Student: The target is a contractile injection system protein of the VgrG/Pvc8 family from Burkholderia ubonensis, possibly just one domain of it.

Target sequence: MSSESLIGQEVSVTIEFDGRGTFMPGMPGDSGLGNVGAGQRTITGLVTAVTCTGEDDRRVFCRFTVRPWLWLATRNRDSRIFQDMSVVDITDAVLKDRRYGGFPFELRLAAAGLNGRYPARDYVRQMWESDYAFLTRLWREWGLTFFMDGHTLVIADSPGAH

Starting binder: GRPFRWNPDDELTLELSGRNATRDEPLSAFRVAAASGLRLRVGHPPFDELDAVPRVSFTHDGKTFEFSVRYRRR

This is the structural model for those sequences.
């Protein structure tokens, strides 16, 4: 089996903790609260590199680099024009491209927030930039944030996403 | 619980080692373990110390492999 056959394989890592840690002073609520209770976190990503070392018969080491699927969006450059499309429409069109293979994403637009506040724009241009750079500057313009929830990319307008 | 923040600039490193193993054996062990999902237990404080997660072991084809996880913070 060659190491290249593992490139692109999905891997999930579940980290379980017993919750006996102390509260961390000064930490934001999202980190501090998670450190005092029992729980688990699951991280899912793609193998992007494999390196094996160890020349003797006593020990062999292999290192596997794992990244979120959104990493694929950093690996290209493109120039495109989007006409009469909102940020929501553009996000959907770009991420549904076959280059992303149907990896899961979700737009979480709060009902109490800016519902209906993402109007179509006459003309939006991607200018020799990665899909990642393009989407993230566009999301920032419209007050949207993003994060990985397991394997799913979430794009959200909720203040709680901060 | 809140979602784990994981941007494209972040990376997770999985390290697998085996004693008395050929170079292909860790790759086969990883493929099988990854398909089943990898589970790790850590003490406290667990999330802020991913780059120091203790090694755990598992058996594949009669050999024992050590597995650890490292998360590179930006």
């Amino acid at each position: 089996m060659s190491s290249e056959s593992l490139i692109g394989q999905e891997v999930s890592v579940t980290i379980e903790f017993d919750g006996r840690g102390t509260f961390m002073p000064g930490m934001p609520g999202d980190s501090g609260l998670g450190n005092v209770g029992a729980g688990q976190r699951t991280i899912t990503g793609l193998v992007t590199a494999v390196t094996c070392t160890g020349e003797d018969d006593r020990r062999v080491f292999c290192r596997f680099t794992v990244r979120p699927w959104l990493w694929l969006a950093t690996r290209n450059r493109d120039s495109r024009i989007f006409q009469d499309m909102s940020v929501v429409d553009i996000t959907d069109a770009v991420l549904k491209d076959r280059r992303y293979g149907g990896f899961p994403f979700e737009l979480r637009l709060a009902a109490a927030g800016l519902n209906g506040r993402y109007p179509a724009r006459d003309y939006v241009r991607q200018m020799w930039e990665s899909d990642y750079a393009f989407l993230t500057r566009l999301w920032r313009e419209w007050g949207l944030t993003f994060f990985m929830d397991g394997h799913t990319l979430v794009i959200a307008d909720s203040p709680g996403a901060h | 619980g809140r979602p784990f923040r994981w941007n494209p600039d972040d990376e997770l490193t999985l390290e697998l080692s085996g004693r008395n193993a050929t170079r292909d054996e860790p790759l086969s062990a990883f493929r099988v373990a990854a398909a089943s999902g990898l589970r790790l237990r850590v003490g406290h404080p667990p999330f802020d110390e991913l780059d120091a997660v203790p090694r755990v072991s598992f058996t594949h084809d009669g050999k024992t492999f050590e597995f650890s996880v490292r998360y590179r913070r930006r």

Tutor: All the structures and binding effects here are predicted by computation, and none is measured.

Student: In the first trial, is the binder with p.Pro8Trp + p.Ser17Ile predicted to retain less affinity than the starting design?

Tutor: No, about the same. Trp8 keeps the loop against the target's Leu70, Trp71 and Tyr132, adding Phe146 and a hydrogen bond to Tyr132, but loses a backbone bond to Arg67. Ile17 meets target Phe61, as serine did. The start remains the running best.

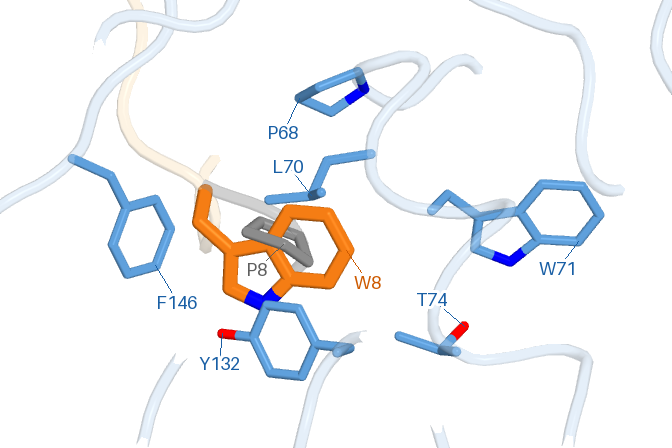
Position 8 in p.Pro8Trp near target Leu70, Trp71 and Tyr132, with the old side chain gray, the new one orange and target residues blue. Dashes in these pictures mark polar contacts in a single prediction; the text goes by what most predictions agree on, which may be fewer bonds.

Student: With p.Arg39Glu + p.Leu50Asn, is the binder expected to hold on as well as before?

Tutor: Yes, just as well, though neither mutation is kept. Strand residue 39 gives up its salt bridge to target Glu16, and loop residue 50 leaves target Ile15. Both contacts appear dispensable.

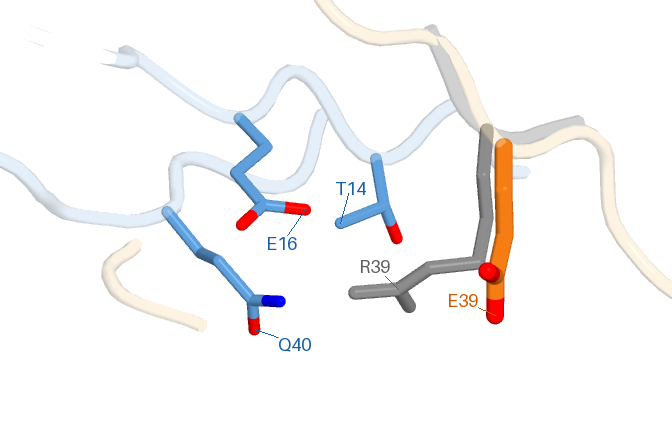
The p.Arg39Glu site with target Thr14, Glu16 and Gln40.

Student: What verdict do the predictions give p.Arg23Leu + p.Leu38Ile + p.Arg39Asn + p.Phe47Tyr?

Tutor: Neutral; binding is flat, so the start stands. Helix residue 23 trades a hydrogen bond to target Cys52 for contacts with Asp56 and Val60. Ile38 preserves leucine's strand pairing, Asn39 loses the salt bridge, and Tyr47 leaves target Arg41.

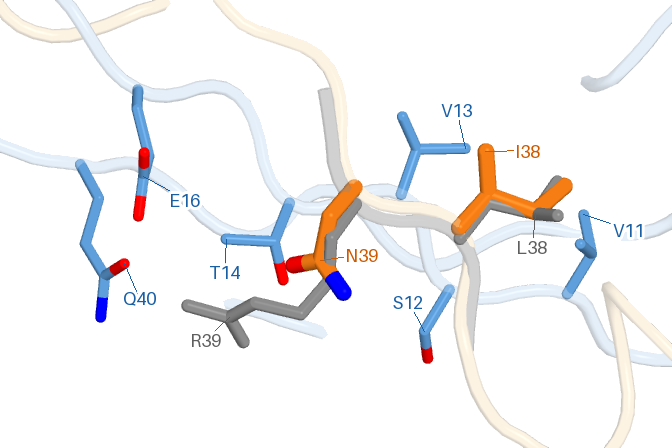
The p.Leu38Ile + p.Arg39Asn sites beside target Ser12, Val13, Thr14 and Glu16.

Student: True or false: p.Ala34Arg + p.Val42Thr weakens predicted binding.

Tutor: False, it strengthens it, giving a new running best. Helix residue Arg34 still touches target Val11 and now hydrogen-bonds to the backbone of Glu10. Thr42, branched like valine and well suited to a strand, keeps its backbone bond to target Glu16 and contact with Phe17, but loses Ile15. The added bond may help, though neither mutation appears alone.

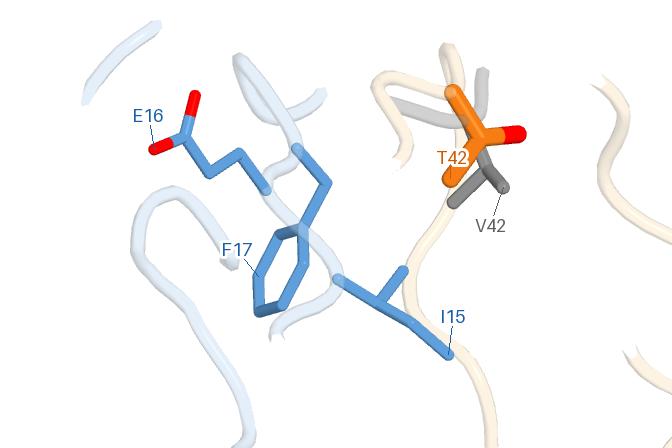
The p.Val42Thr site with target Ile15, Glu16 and Phe17.

Student: Does p.Leu14Met + p.Arg34Trp + p.Arg39His + p.Pro45Val retain less predicted affinity than the running best?

Tutor: Yes, it retains less and is dropped. Met14 stays paired with target Phe64 but loses leucine's packing against Val13 and Val66. Trp34 covers more surface without the bond to target Glu10, His39 loses the salt bridge, and Val45 only grazes target Phe17. Since that salt bridge has gone harmlessly before, the other losses are likelier causes.

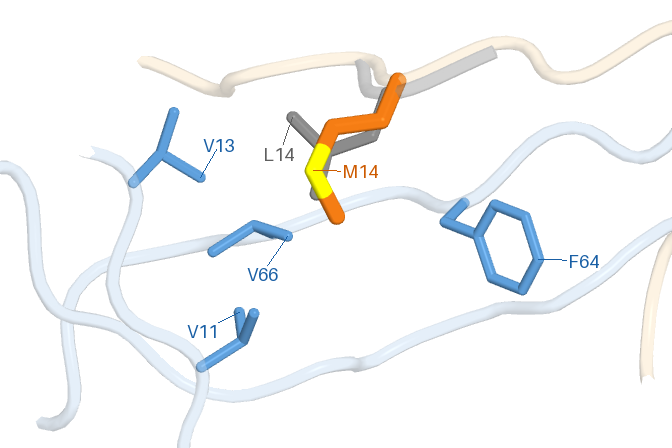
The p.Leu14Met site among target Val11, Val13, Phe64 and Val66.

Student: Does the modelled binder still hold on as well with p.Pro3Leu + p.Leu16Asp?

Tutor: No, far less well, and it is discarded. No reliable bound arrangement emerges, so there are no new contacts to read. Pro3 sits in a loop against target Asp149, while Leu16 pairs through its backbone with target Cys62. I suspect Asp16, since aspartate suits strands poorly and brings charge near a hydrophobic surface.

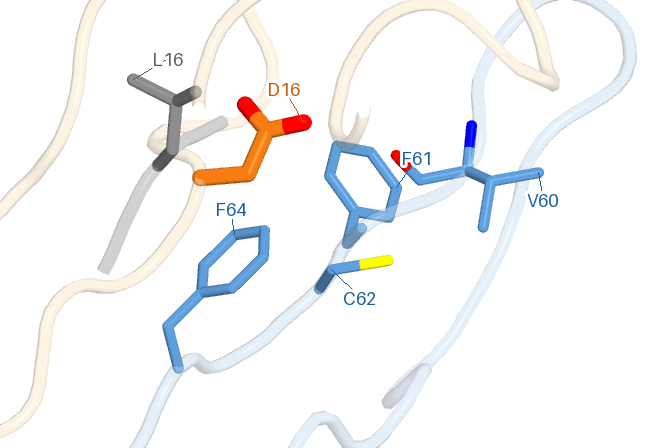
The p.Leu16Asp site near target Val60, Cys62 and Phe64.

Student: What is the computed verdict on p.Trp6Phe + p.Arg31Asp + p.Val32Ala + p.Leu38Ile?

Tutor: Favourable; binding goes up, and all four carry forward. The smaller Phe6 keeps the loop on the target's Ile43, Val66 and Pro68, gaining Thr44 while losing Gly45 and Met148. Helix residue Asp31 swaps a hydrogen bond to target Ser5 for contact with Leu6, and Ala32, like valine, makes no lasting contact. Ile38 adds a backbone bond to target Ser12. Binder Leu27 also touches more of the target's N-terminus, so the helix may sit better, but the credit cannot be divided.

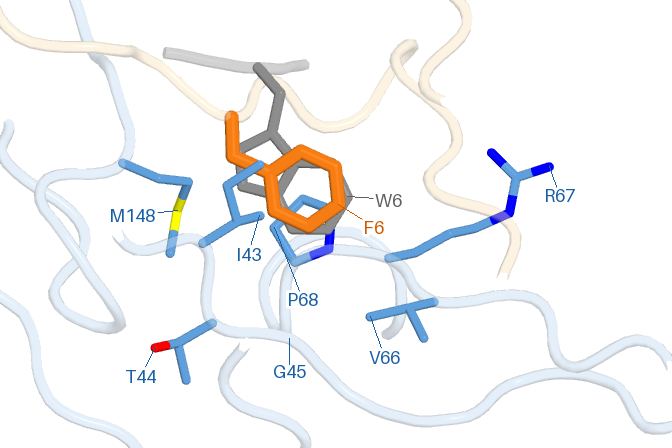
The p.Trp6Phe site with target Ile43, Thr44, Val66 and Pro68.

Student: True or false: p.Pro26Val + p.Ser28His makes a weaker binder in the predictions.

Tutor: False, a stronger one, and it becomes the running best. Val26 covers target Val60 and Cys62 as proline did, while restoring a backbone NH to the helix. His28 rests on target Met1, which serine hardly reached. Nearby, binder Arg23 and Asp24 gain hydrogen bonds to target Ser3 and Met1. A better seated helix could explain the gain.

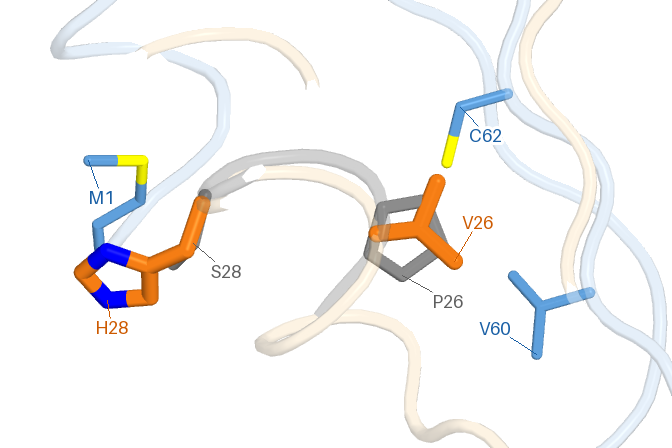
The p.Pro26Val + p.Ser28His sites with target Met1, Val60 and Cys62.

Student: Is p.Pro8Val + p.Thr13Ile predicted to retain less affinity?

Tutor: No, it holds more, and both mutations are kept. Val8 stays on the target's hydrophobic Leu70, Trp71 and Tyr132, but loses Pro68 and the backbone bond to Arg67. Ile13 lies against target Arg63, as threonine did, and binder Glu11 regains packing on Arg67. These contacts do not clearly explain the improvement.

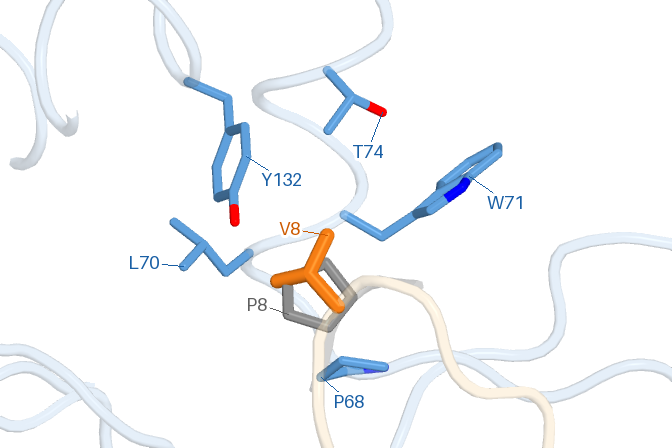
The p.Pro8Val site near target Leu70, Trp71 and Tyr132.

Student: Is p.Asp24Ala + p.Pro46Ser expected to hold on as well as that design?

Tutor: Yes, just as well, leaving the running best unchanged. Ala24 cannot make the hydrogen bond to target Met1, and Ser46 gives up most of the loop's contact with target Ile15, Phe17 and Arg41. Binder Phe47 moves onto Phe17, perhaps compensating.

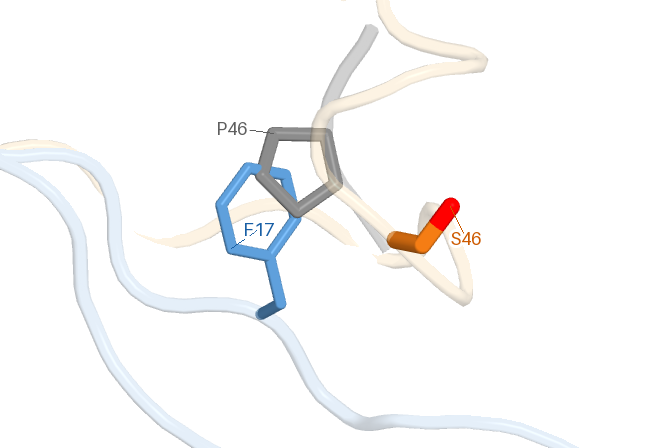
The p.Pro46Ser site with target Phe17, the old binder overlaid on the new pose.

Student: How do the predictions judge p.His44Asp + p.Pro46Arg?

Tutor: Neutral; binding is flat, and neither is adopted. Loop residue 44 only brushes target Phe17 in either form, while Arg46 loses proline's contacts altogether. This loop seems to contribute little.

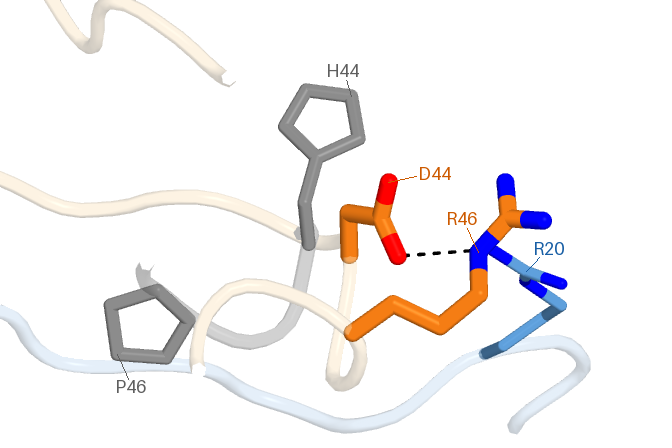
The p.His44Asp + p.Pro46Arg sites with target Arg20, the old binder overlaid on the new pose.

Student: True or false: p.Asn7Asp + p.Pro46Asp lowers computed affinity.

Tutor: False; it barely shifts, and the running best stays. Loop residue 7 skims target Pro68 before and after, and Asp46 has no stable contact. Position 46 thus tolerates either charge.

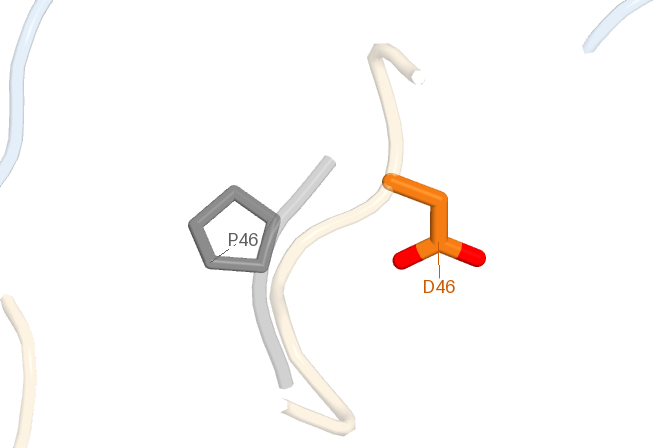
The p.Pro46Asp site, the old binder overlaid on the new pose, with no target residue near enough to draw.

Student: Does p.Leu27Gln + p.Phe30Tyr retain less modelled affinity?

Tutor: No, about the same, and it is not kept. On the helix, Gln27 exchanges target Met1 and Phe64 for Leu6 and Cys52. Tyr30 keeps target Leu6 and Phe64 but loses Val47. Both remain long or aromatic enough to pack, which may be why the added polarity is tolerated.

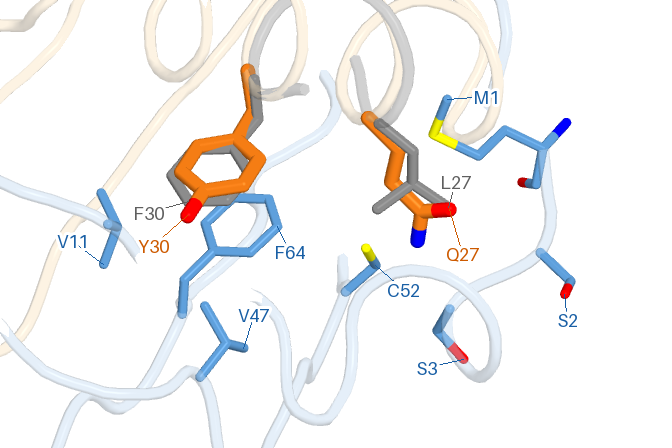
The p.Leu27Gln + p.Phe30Tyr sites with target Ser3, Val47, Cys52 and Phe64.

Student: With p.Asn7His + p.Arg41Lys, is the predicted hold as good as before?

Tutor: Yes, just as good, so nothing changes. His7 is as marginal at target Pro68 as asparagine. On the strand, Lys41 touches target Glu16 but loses arginine's salt bridges to Glu16 and Asp18, which apparently add little.

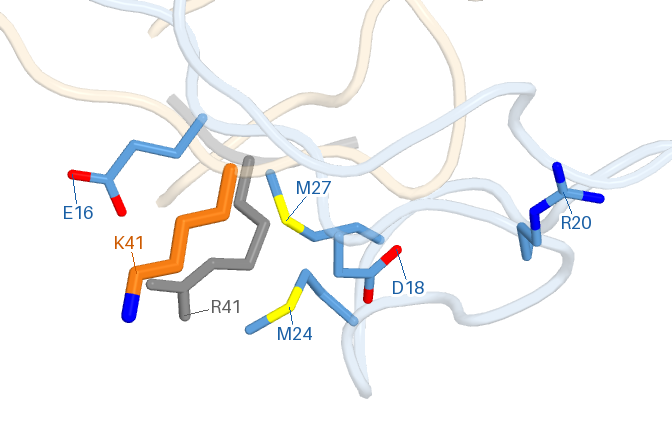
The p.Arg41Lys site with target Glu16 and Asp18.

Student: What is the predicted verdict on p.Ser17Trp + p.His44Thr?

Tutor: Neutral; binding is flat, and both are set aside. Strand residue Trp17 lies on target Phe61 but loses serine's hydrogen bond to Arg59, while Thr44 remains barely in reach of target Phe17. As with isoleucine, extra bulk at 17 brings no evident gain.

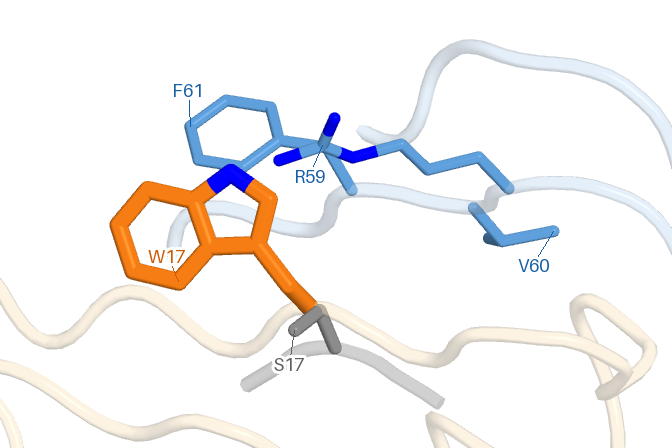
The p.Ser17Trp site with target Arg59, Val60 and Phe61.

Student: True or false: p.Leu14Glu + p.Glu15Gln + p.Ser17Ala + p.Arg70Asn weakens modelled binding.

Tutor: True, it becomes far weaker and is dropped, with no dependable pose to inspect. Glu14 puts charge where leucine packs against target Val13 and Val66. Gln15 cannot keep the salt bridge to target Arg63, nor Ala17 the side-chain bond to Arg59. Asn70 removes a positive charge near target Arg63, which seems harmless. Burying Glu14 is the likeliest cause, though it is not isolated.

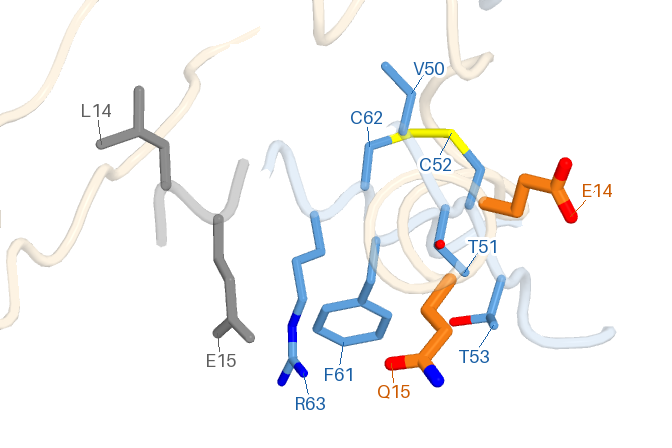
The p.Leu14Glu + p.Glu15Gln sites near target Phe61, Cys62 and Arg63, the variant overlaid on the earlier design's pose.

Student: Is p.Arg5Thr + p.Arg34Asn expected to retain less affinity?

Tutor: No, about the same, so the running best stands. Loop residue 5 trades packing on target Phe147 for a hydrogen bond to the backbone of Met148. Asn34 keeps both the bond to target Glu10 and contact with Val11, suggesting that a hydrogen-bond donor suffices there without the charge.

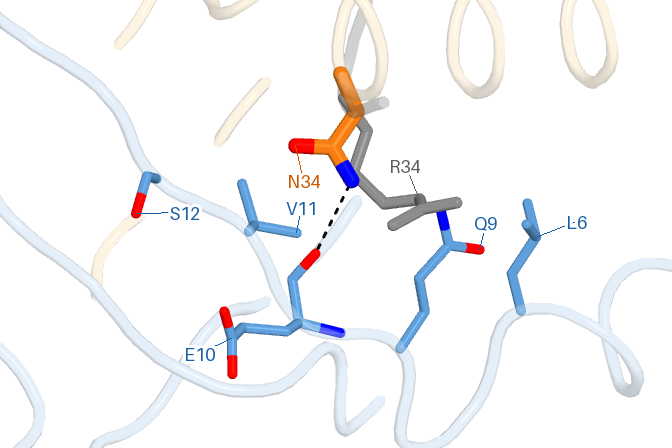
The p.Arg34Asn site with target Gln9, Glu10 and Val11.

Student: Which design is best overall?

Tutor: The one reached with p.Pro8Val + p.Thr13Ile, which also carries the mutations kept at 6, 26, 28, 31, 32, 34, 38 and 42. It is predicted to bind far better than the start, with a confidently modelled interface.

Its sequence is: GRPFRFNVDDELILELSGRNATRDEVLHAFDAARASGIRLRTGHPPFDELDAVPRVSFTHDGKTFEFSVRYRRR

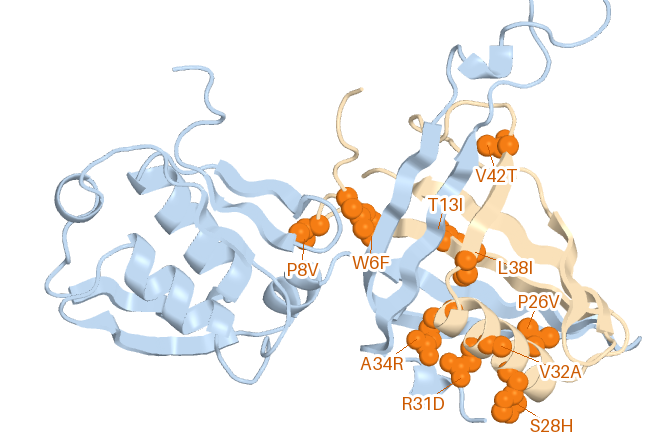
The whole final complex, target pale blue and binder pale orange, with side chains that differ from the start as orange spheres.

Student: What does this target want from a binder?

Tutor: The predictions favour two strands pairing with the target's backbone, binder residues 12 to 18 along target Val60 to Val66, and 38 to 42 along target Ser12 to Glu16. They favour leucine at binder 12, 14 and 16, and branched residues at 13, 38 and 42, with Glu11 and Glu15 facing target Arg67 and Arg63.

In the binder's first loop, they favour an aromatic at 6 and a compact hydrophobe at 8. On its helix, they favour valine at 26, histidine at 28, packing side chains at 27 and 30, and a donor at 34 for the backbone of target Glu10. Because mutations come in groups, these individual preferences are inferences.

Binder positions 7, 39, 44 and 46 look tolerant, and extra bulk at 8 or 17 shows no benefit. The main thing to avoid is an acidic side chain at 14 or 16, since each accompanies a large predicted loss of binding.